Researcher: The target is ankyrin repeat domain-containing 45, from Cyprinidae.

Target sequence: MWGQLDTLKTLVELNADFQAINFRGEKAVDVARRYGKLDCAEYLAWAEAKQSLQAFIQDVRDVIADPEKVQGKLSKEDKTVCINTCSAKSDWIHNTKNATIQDFSEQKKHLEDVLAPILLKLNTQCEN

Starting minibinder: SYDKLIAILEEIADENPDLKPEADELIKALEDLKSGGSGSSNMSIVDIIDGIIKLFDEVEKKSQ

In silico complex, binder last:
């Protein structure tokens, strides 16, 4: 069974880049709002929030897996915290049936807060 | 999958000859994405979503 929303859901499942913008500076959410398609806009905003968390998880995983980015600056314990916290957030995404946009934002914030001191070790320059 | 989206758009083009140019443009853009973006399509993902919303609105109007 097809429709506007089902088509957009399929495109989201193909990992479309929701940070892309058109010549007007509009993201996909902004386009749906301009057409007055509130159901589509709500779905796209939800998908963007989910993708933002998933992308951050993947960025962390990529960094800690790359010896050139780590450069020996992370202890085994630091890497274990990164791996376990990222896995917990990934599991949360998989297991949470009715996550809201705010839920994704809160999970991303928590992940950022837990990992911030560890990720700062990877910056040899003064961060402040 | 991309194939599913393309099949839907092909069906719309077949059933709605007046919308075929719009549907074909979207199909081309999706085929380019399927091949990893190696095509010369000038449509971004936002342009594709814009076109999909517009196309489905036109189909809905015709079925009312």

Modeller: All structures and outcomes here come from computation, not from experiment.

Researcher: What does Lys4Phe/Asp50Leu do to the binder?

Modeller: It is expected to reduce affinity. Binder Asp50, on helix 3, forms a salt bridge with target Arg34 and a hydrogen bond with target Tyr35, and leucine can make neither. That may explain the loss, though the candidate cannot be placed reliably on the target.

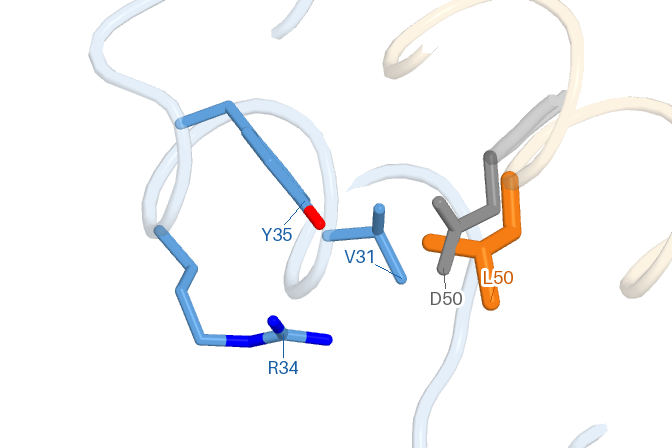
Asp50Leu beside target Val31, Arg34 and Tyr35, with the old side chain gray, the new one orange and target residues blue. In every panel, a dashed line is a polar contact in that particular model; some don't hold up in repeat predictions, and the text doesn't count them.

Researcher: And Leu5Ala/Asp57Asn?

Modeller: The pair is predicted to be tolerated, with no gain, so the starting design stays. Alanine gives up most of Leu5's packing on target Thr7, Thr10 and Leu11. Asn57 hydrogen-bonds to target Lys37 while binder Glu60 takes over the salt bridge, which may compensate.

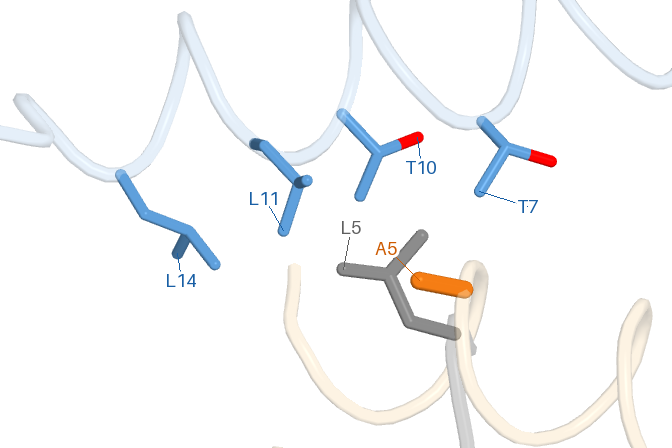
Leu5Ala beside target Thr7, Thr10 and Leu11.

Researcher: How does Ile48Val/Ile52Asn fare?

Modeller: Predicted affinity is about unchanged, and neither mutation is kept. Val48 rests against target Leu11, which Ile48 only grazes. Asn52 meets target Thr7 as isoleucine does, suggesting that this position accepts a polar side chain.

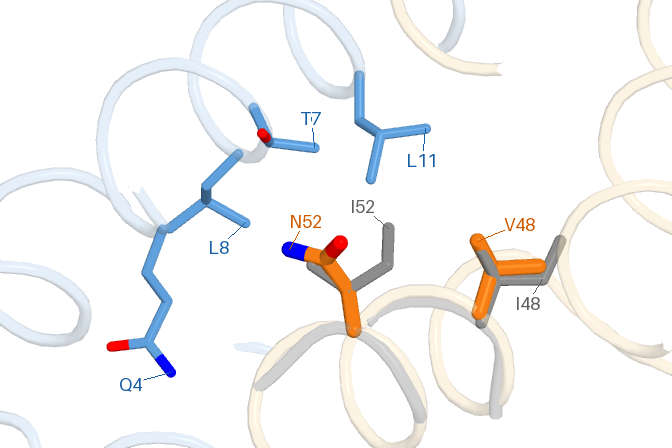
Ile48Val/Ile52Asn near target Thr7 and Leu11.

Researcher: What about Ile53Ala/Lys54Ile?

Modeller: This candidate is far less likely to bind, by the model, and has no dependable bound arrangement. Ile53 normally lies against target Ala32, Tyr35 and Lys37, and Lys54 against the same tyrosine. Alanine probably leaves a gap, but either mutation could be responsible.

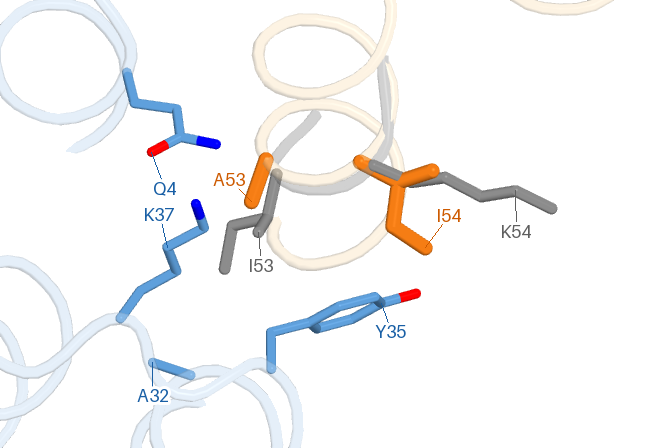
Ile53Ala/Lys54Ile laid onto the earlier design's pose, beside target Gln4, Ala32, Tyr35 and Lys37.

Researcher: What happens with Val46Leu/Asp57Glu?

Modeller: It is predicted to be very damaging. Val46 fits against target Ala20, Ile21, Asn22 and Lys27, while Asp57 pairs with target Lys37. An extra carbon might spoil either fit, but the new placement is too uncertain to tell.

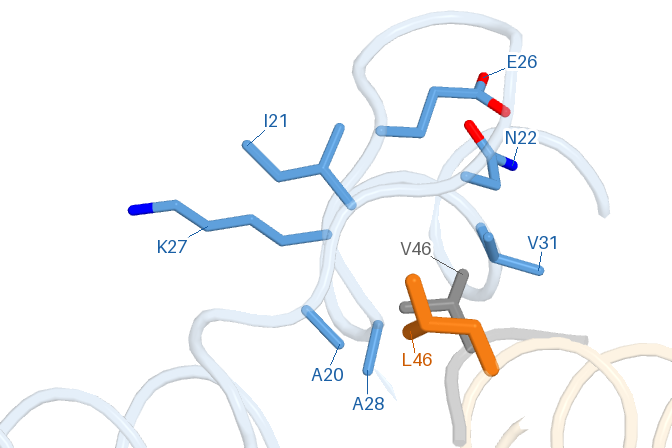
Val46Leu among target Ala20, Ile21, Asn22 and Lys27.

Researcher: And Leu5Glu/Asp50Pro?

Modeller: It is predicted to bind more weakly, again without a trustworthy placement. Glutamate would bring a charge near target Leu11. Proline removes the carboxylate that engages target Arg34 and Tyr35, and may also distort binder helix 3.

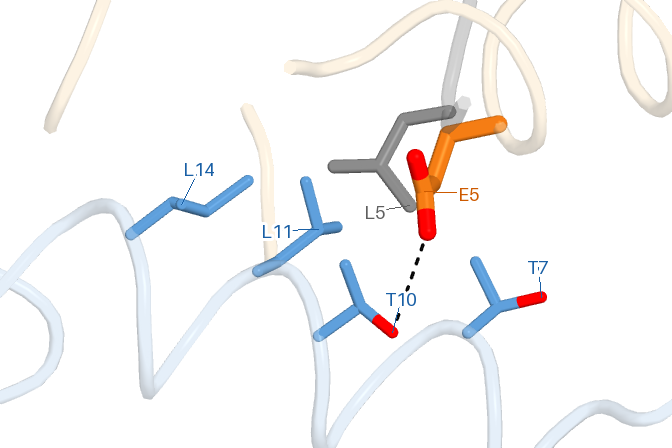
Leu5Glu beside target Thr7, Thr10 and Leu11.

Researcher: What does Ile45Phe/Ile53Phe do?

Modeller: It is expected to enhance affinity greatly, and becomes the best design so far. Phe45 retains target Leu11 and Ala16 and adds Asp17, Phe18 and Ala28. Phe53 loses a backbone hydrogen bond to target Gln4 but extends the packing to target Leu8, Val31 and Cys40. The rings probably fill these largely nonpolar patches more fully than isoleucine, though their separate shares are unknown.

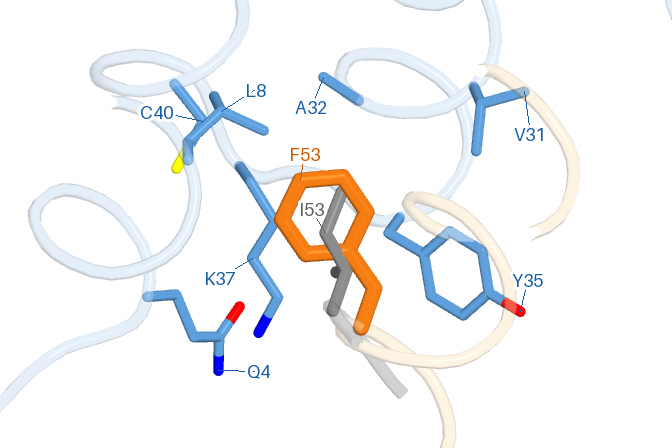
Ile53Phe among target Gln4, Leu8, Val31, Tyr35 and Cys40.

Researcher: On that design, what about Ser1Ala/Tyr2Phe?

Modeller: The candidate is inferior by the score. Ala1 gains target Trp2, Phe2 stays against target Leu14, and binder Leu5 trades target Thr10 for Trp2. These contacts do not clearly explain the decline.

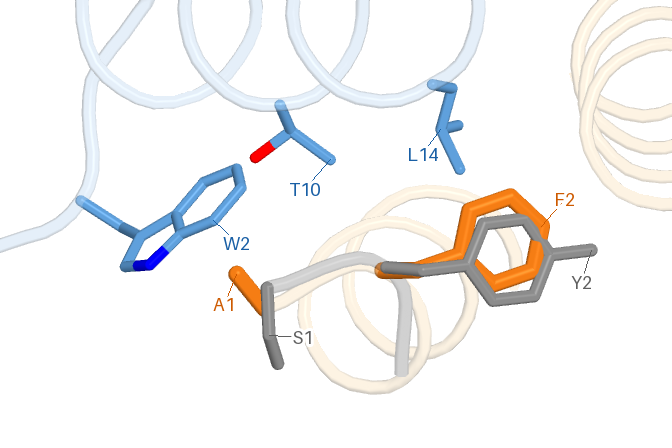
Ser1Ala/Tyr2Phe near target Trp2, Thr10 and Leu14.

Researcher: And Ser1Gln/Phe45Leu?

Modeller: This one is predicted to bind much more weakly. Binder residue 1 only skims the target either way, whereas Leu45 loses the ring's reach to target Asp17, Phe18 and Ala28. Leucine covers only what isoleucine does, suggesting that the site prefers a large aromatic.

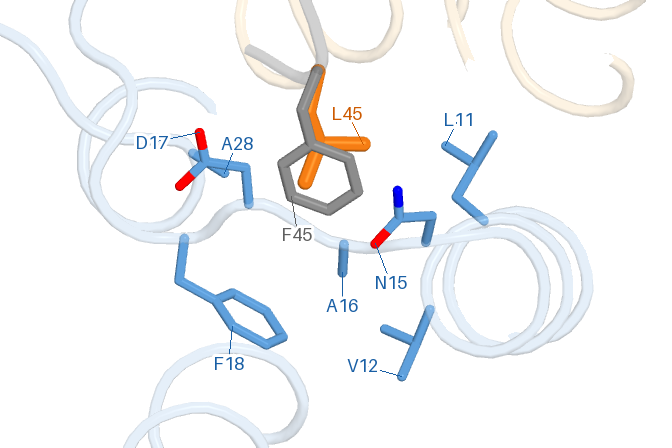
Phe45Leu among target Leu11, Ala16, Asp17, Phe18 and Ala28.

Researcher: How does Leu33Gly/Asp50Thr compare?

Modeller: By the model, it is less likely to bind. Thr50 still touches target Val31 and Tyr35 but loses both the salt bridge and the hydrogen bond. Gly33 lets go of target Asn15 and may loosen binder helix 2, so both mutations could contribute.

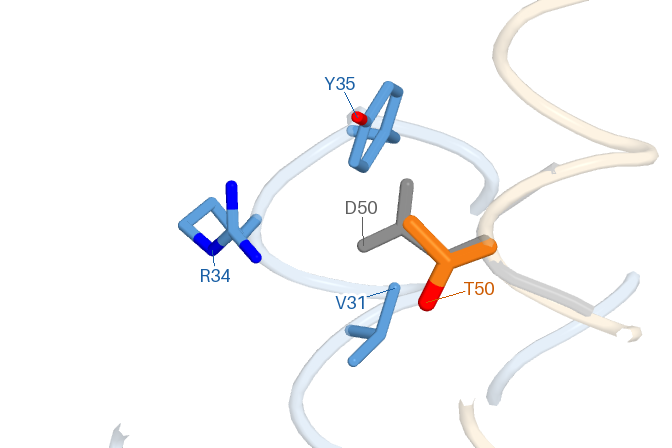
Asp50Thr beside target Val31, Arg34 and Tyr35.

Researcher: What about Leu9Phe/Leu33Met?

Modeller: The pair is predicted to be advantageous and is carried forward. Phe9 reaches target Thr7, whereas Leu9 has no lasting contact, and Met33 keeps target Asn15. Elsewhere, binder Phe45 gains target Val12 while some other contacts lapse. The added packing may account for the benefit, but neither mutation is seen alone.

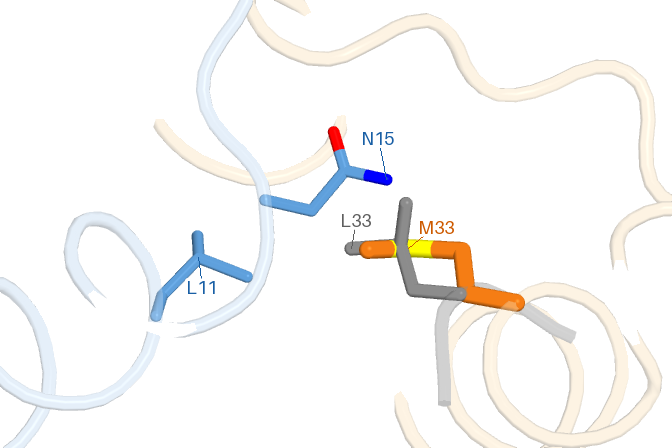
Leu33Met near target Leu11 and Asn15.

Researcher: And Asp50Glu/Phe56Tyr?

Modeller: It is predicted to bind more tightly, making it the best design so far. Glu50 preserves the salt bridge to target Arg34 and a hydrogen bond to target Tyr35. Tyr56 keeps the ring against target Gly3, Gln4 and Thr7, and adds hydrogen bonds to that threonine and the backbone of target Trp2. Its hydroxyl plausibly suits this polar patch, although glutamate may also help.

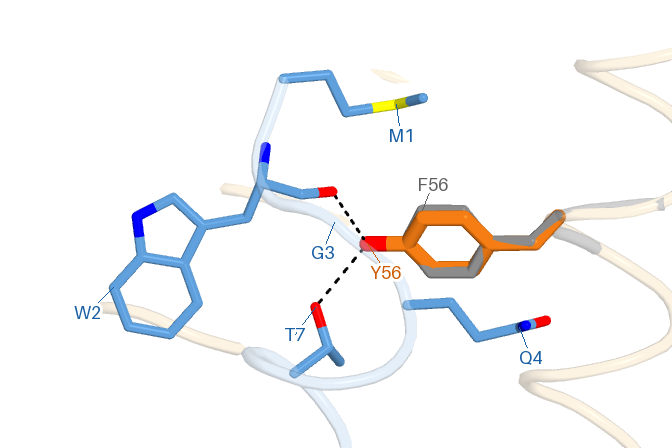
Phe56Tyr beside target Trp2, Gly3, Gln4 and Thr7.

Researcher: From there, what does Glu50Ala/Asp57Glu do?

Modeller: It is expected to reduce affinity. Ala50 cannot pair with target Arg34, and Glu57, despite its charge, only brushes target Lys37. Losing both salt bridges is the likely cause.

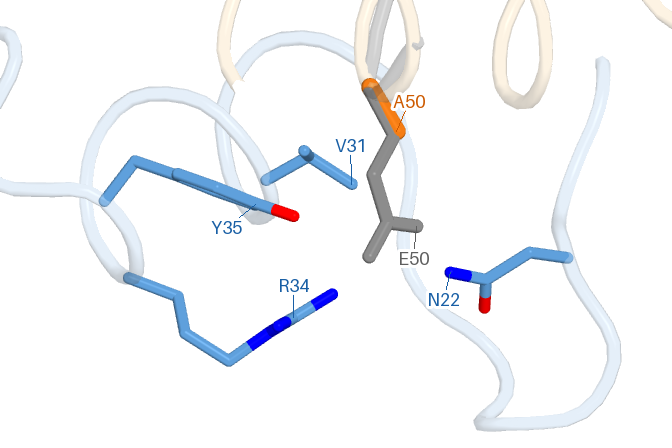
Glu50Ala beside target Val31, Arg34 and Tyr35.

Researcher: And Glu25Arg/Lys61Ala?

Modeller: It is roughly level by the score and is not adopted. Neither binder position has a consistent target contact before or after, which probably explains the indifference.

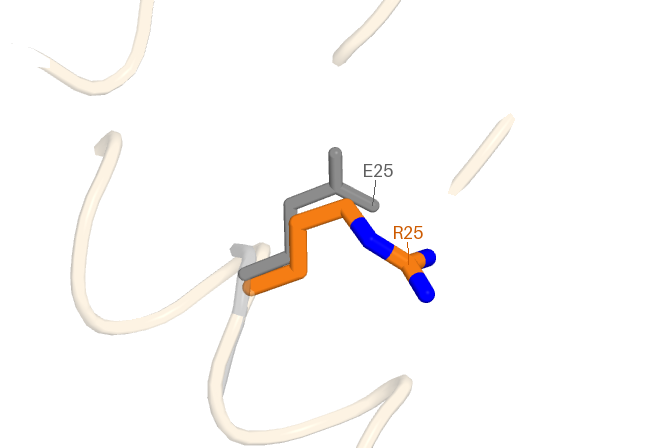
Glu25Arg, with no target residue near enough to draw.

Researcher: How does Leu30Phe/Glu50Phe fare?

Modeller: It is far inferior by the score. Phe30 makes fuller contact with target Leu11, and Phe50 lies against target Val31 and Tyr35, but glutamate's salt bridge and hydrogen bond are gone. Nonpolar contact seems a poor substitute for them, though the bulk of Phe30 could also disturb the fit.

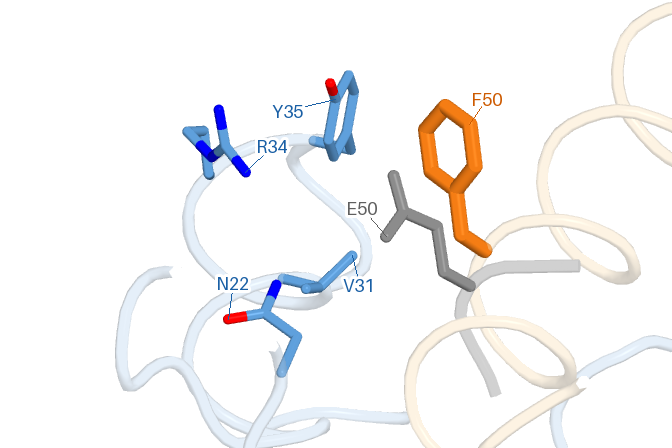
Glu50Phe beside target Val31, Arg34 and Tyr35.

Researcher: What about Ser1Asp/Ile48Leu?

Modeller: Weaker binding is predicted. Asp1, like serine, hardly meets the target. Leu48 gains target Leu11 as binder Ile49 loses it, an exchange that leaves the cause unclear.

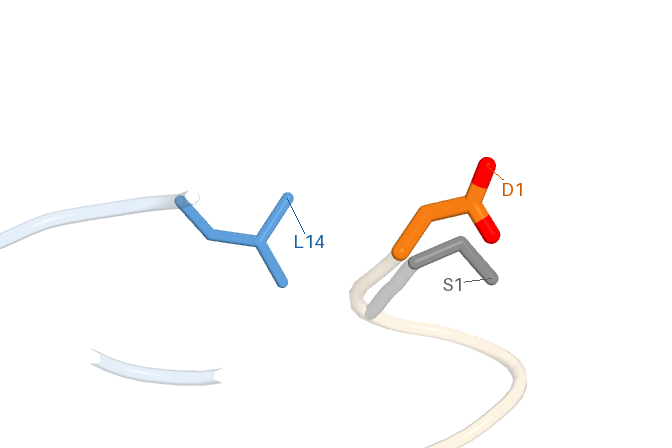
Ser1Asp near target Leu14.

Researcher: And Val46Ala/Tyr56Leu?

Modeller: Together they are predicted to be damaging. Ala46 keeps target Ile21 and Lys27 but loses Ala20, Asn22 and Ala28. Leu56 retains only target Gln4 and lacks tyrosine's hydrogen bonds. Both smaller side chains probably leave their patches underfilled.

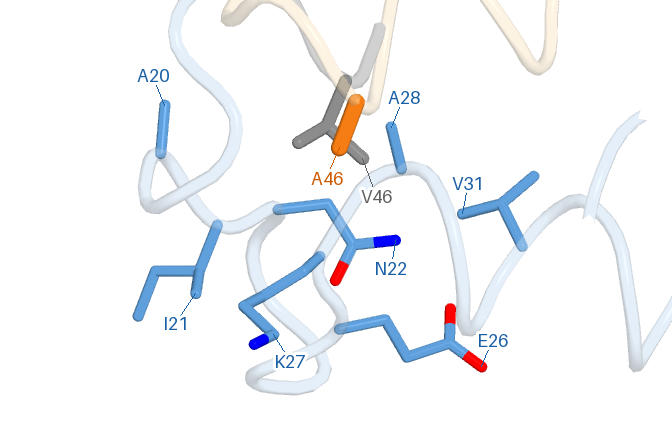
Val46Ala among target Ala20, Ile21, Asn22, Lys27 and Ala28.

Researcher: What happens with Phe53Glu/Tyr56His?

Modeller: The model makes it less likely to bind. Glu53 loses target Gln4, Val31 and Ala32, and its charge probably sits poorly in the ring's place. His56 hydrogen-bonds to target Lys37 instead of Trp2 and Thr7, which may also matter.

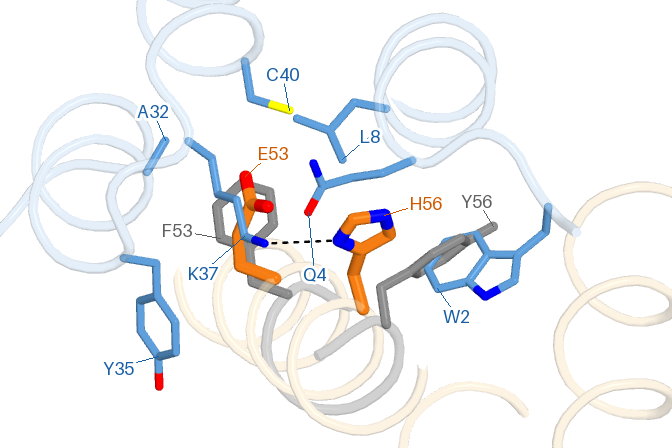
Phe53Glu/Tyr56His near target Trp2, Gln4, Ala32, Tyr35 and Lys37.

Researcher: And Tyr2Val/Ile12Leu?

Modeller: These mutations are expected to reduce affinity. Val2 still touches target Leu14, presumably over less surface, while Leu12 loses isoleucine's contact with target Met1. Either could weaken the grip of binder helix 1.

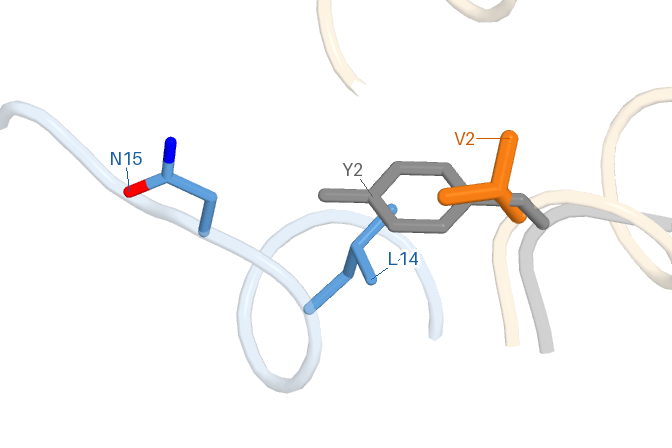
Tyr2Val near target Leu14 and Asn15.

Researcher: Which design is best overall?

Modeller: The one carrying Leu9Phe/Leu33Met/Ile45Phe/Asp50Glu/Ile53Phe/Phe56Tyr. It is predicted to bind far more tightly than the start, with a confidently modelled interface.

Final sequence: SYDKLIAIFEEIADENPDLKPEADELIKALEDMKSGGSGSSNMSFVDIIEGIFKLYDEVEKKSQ

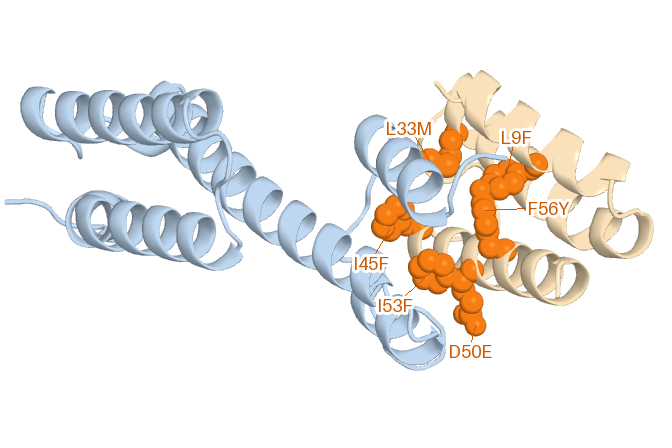
The final complex, with the target pale blue, the binder pale orange and side chains that differ from the start as orange spheres.

Researcher: What does this target want from a binder?

Modeller: The predictions favor an interface carried by binder helix 3, with phenylalanine at 45 against target Leu11, Ala16 and Ala28, and at 53 against target Val31, Ala32, Tyr35 and Cys40. They also favor aspartate or glutamate at 50 for target Arg34 and Tyr35, and tyrosine at 56 to combine packing with hydrogen bonds to target Trp2 and Thr7. Binder Val46 and Ile49 supply compact nonpolar contacts, supported by Tyr2, Phe9 and Ile12 on helix 1 and Met33 on helix 2.

The predictions disfavor candidates that remove the acid at binder position 50, shrink the side chain at 45, 53 or 56, replace Val46 with alanine or leucine, or lengthen Asp57 to glutamate. Since every mutation comes paired with another, each of these single-position preferences is an inference.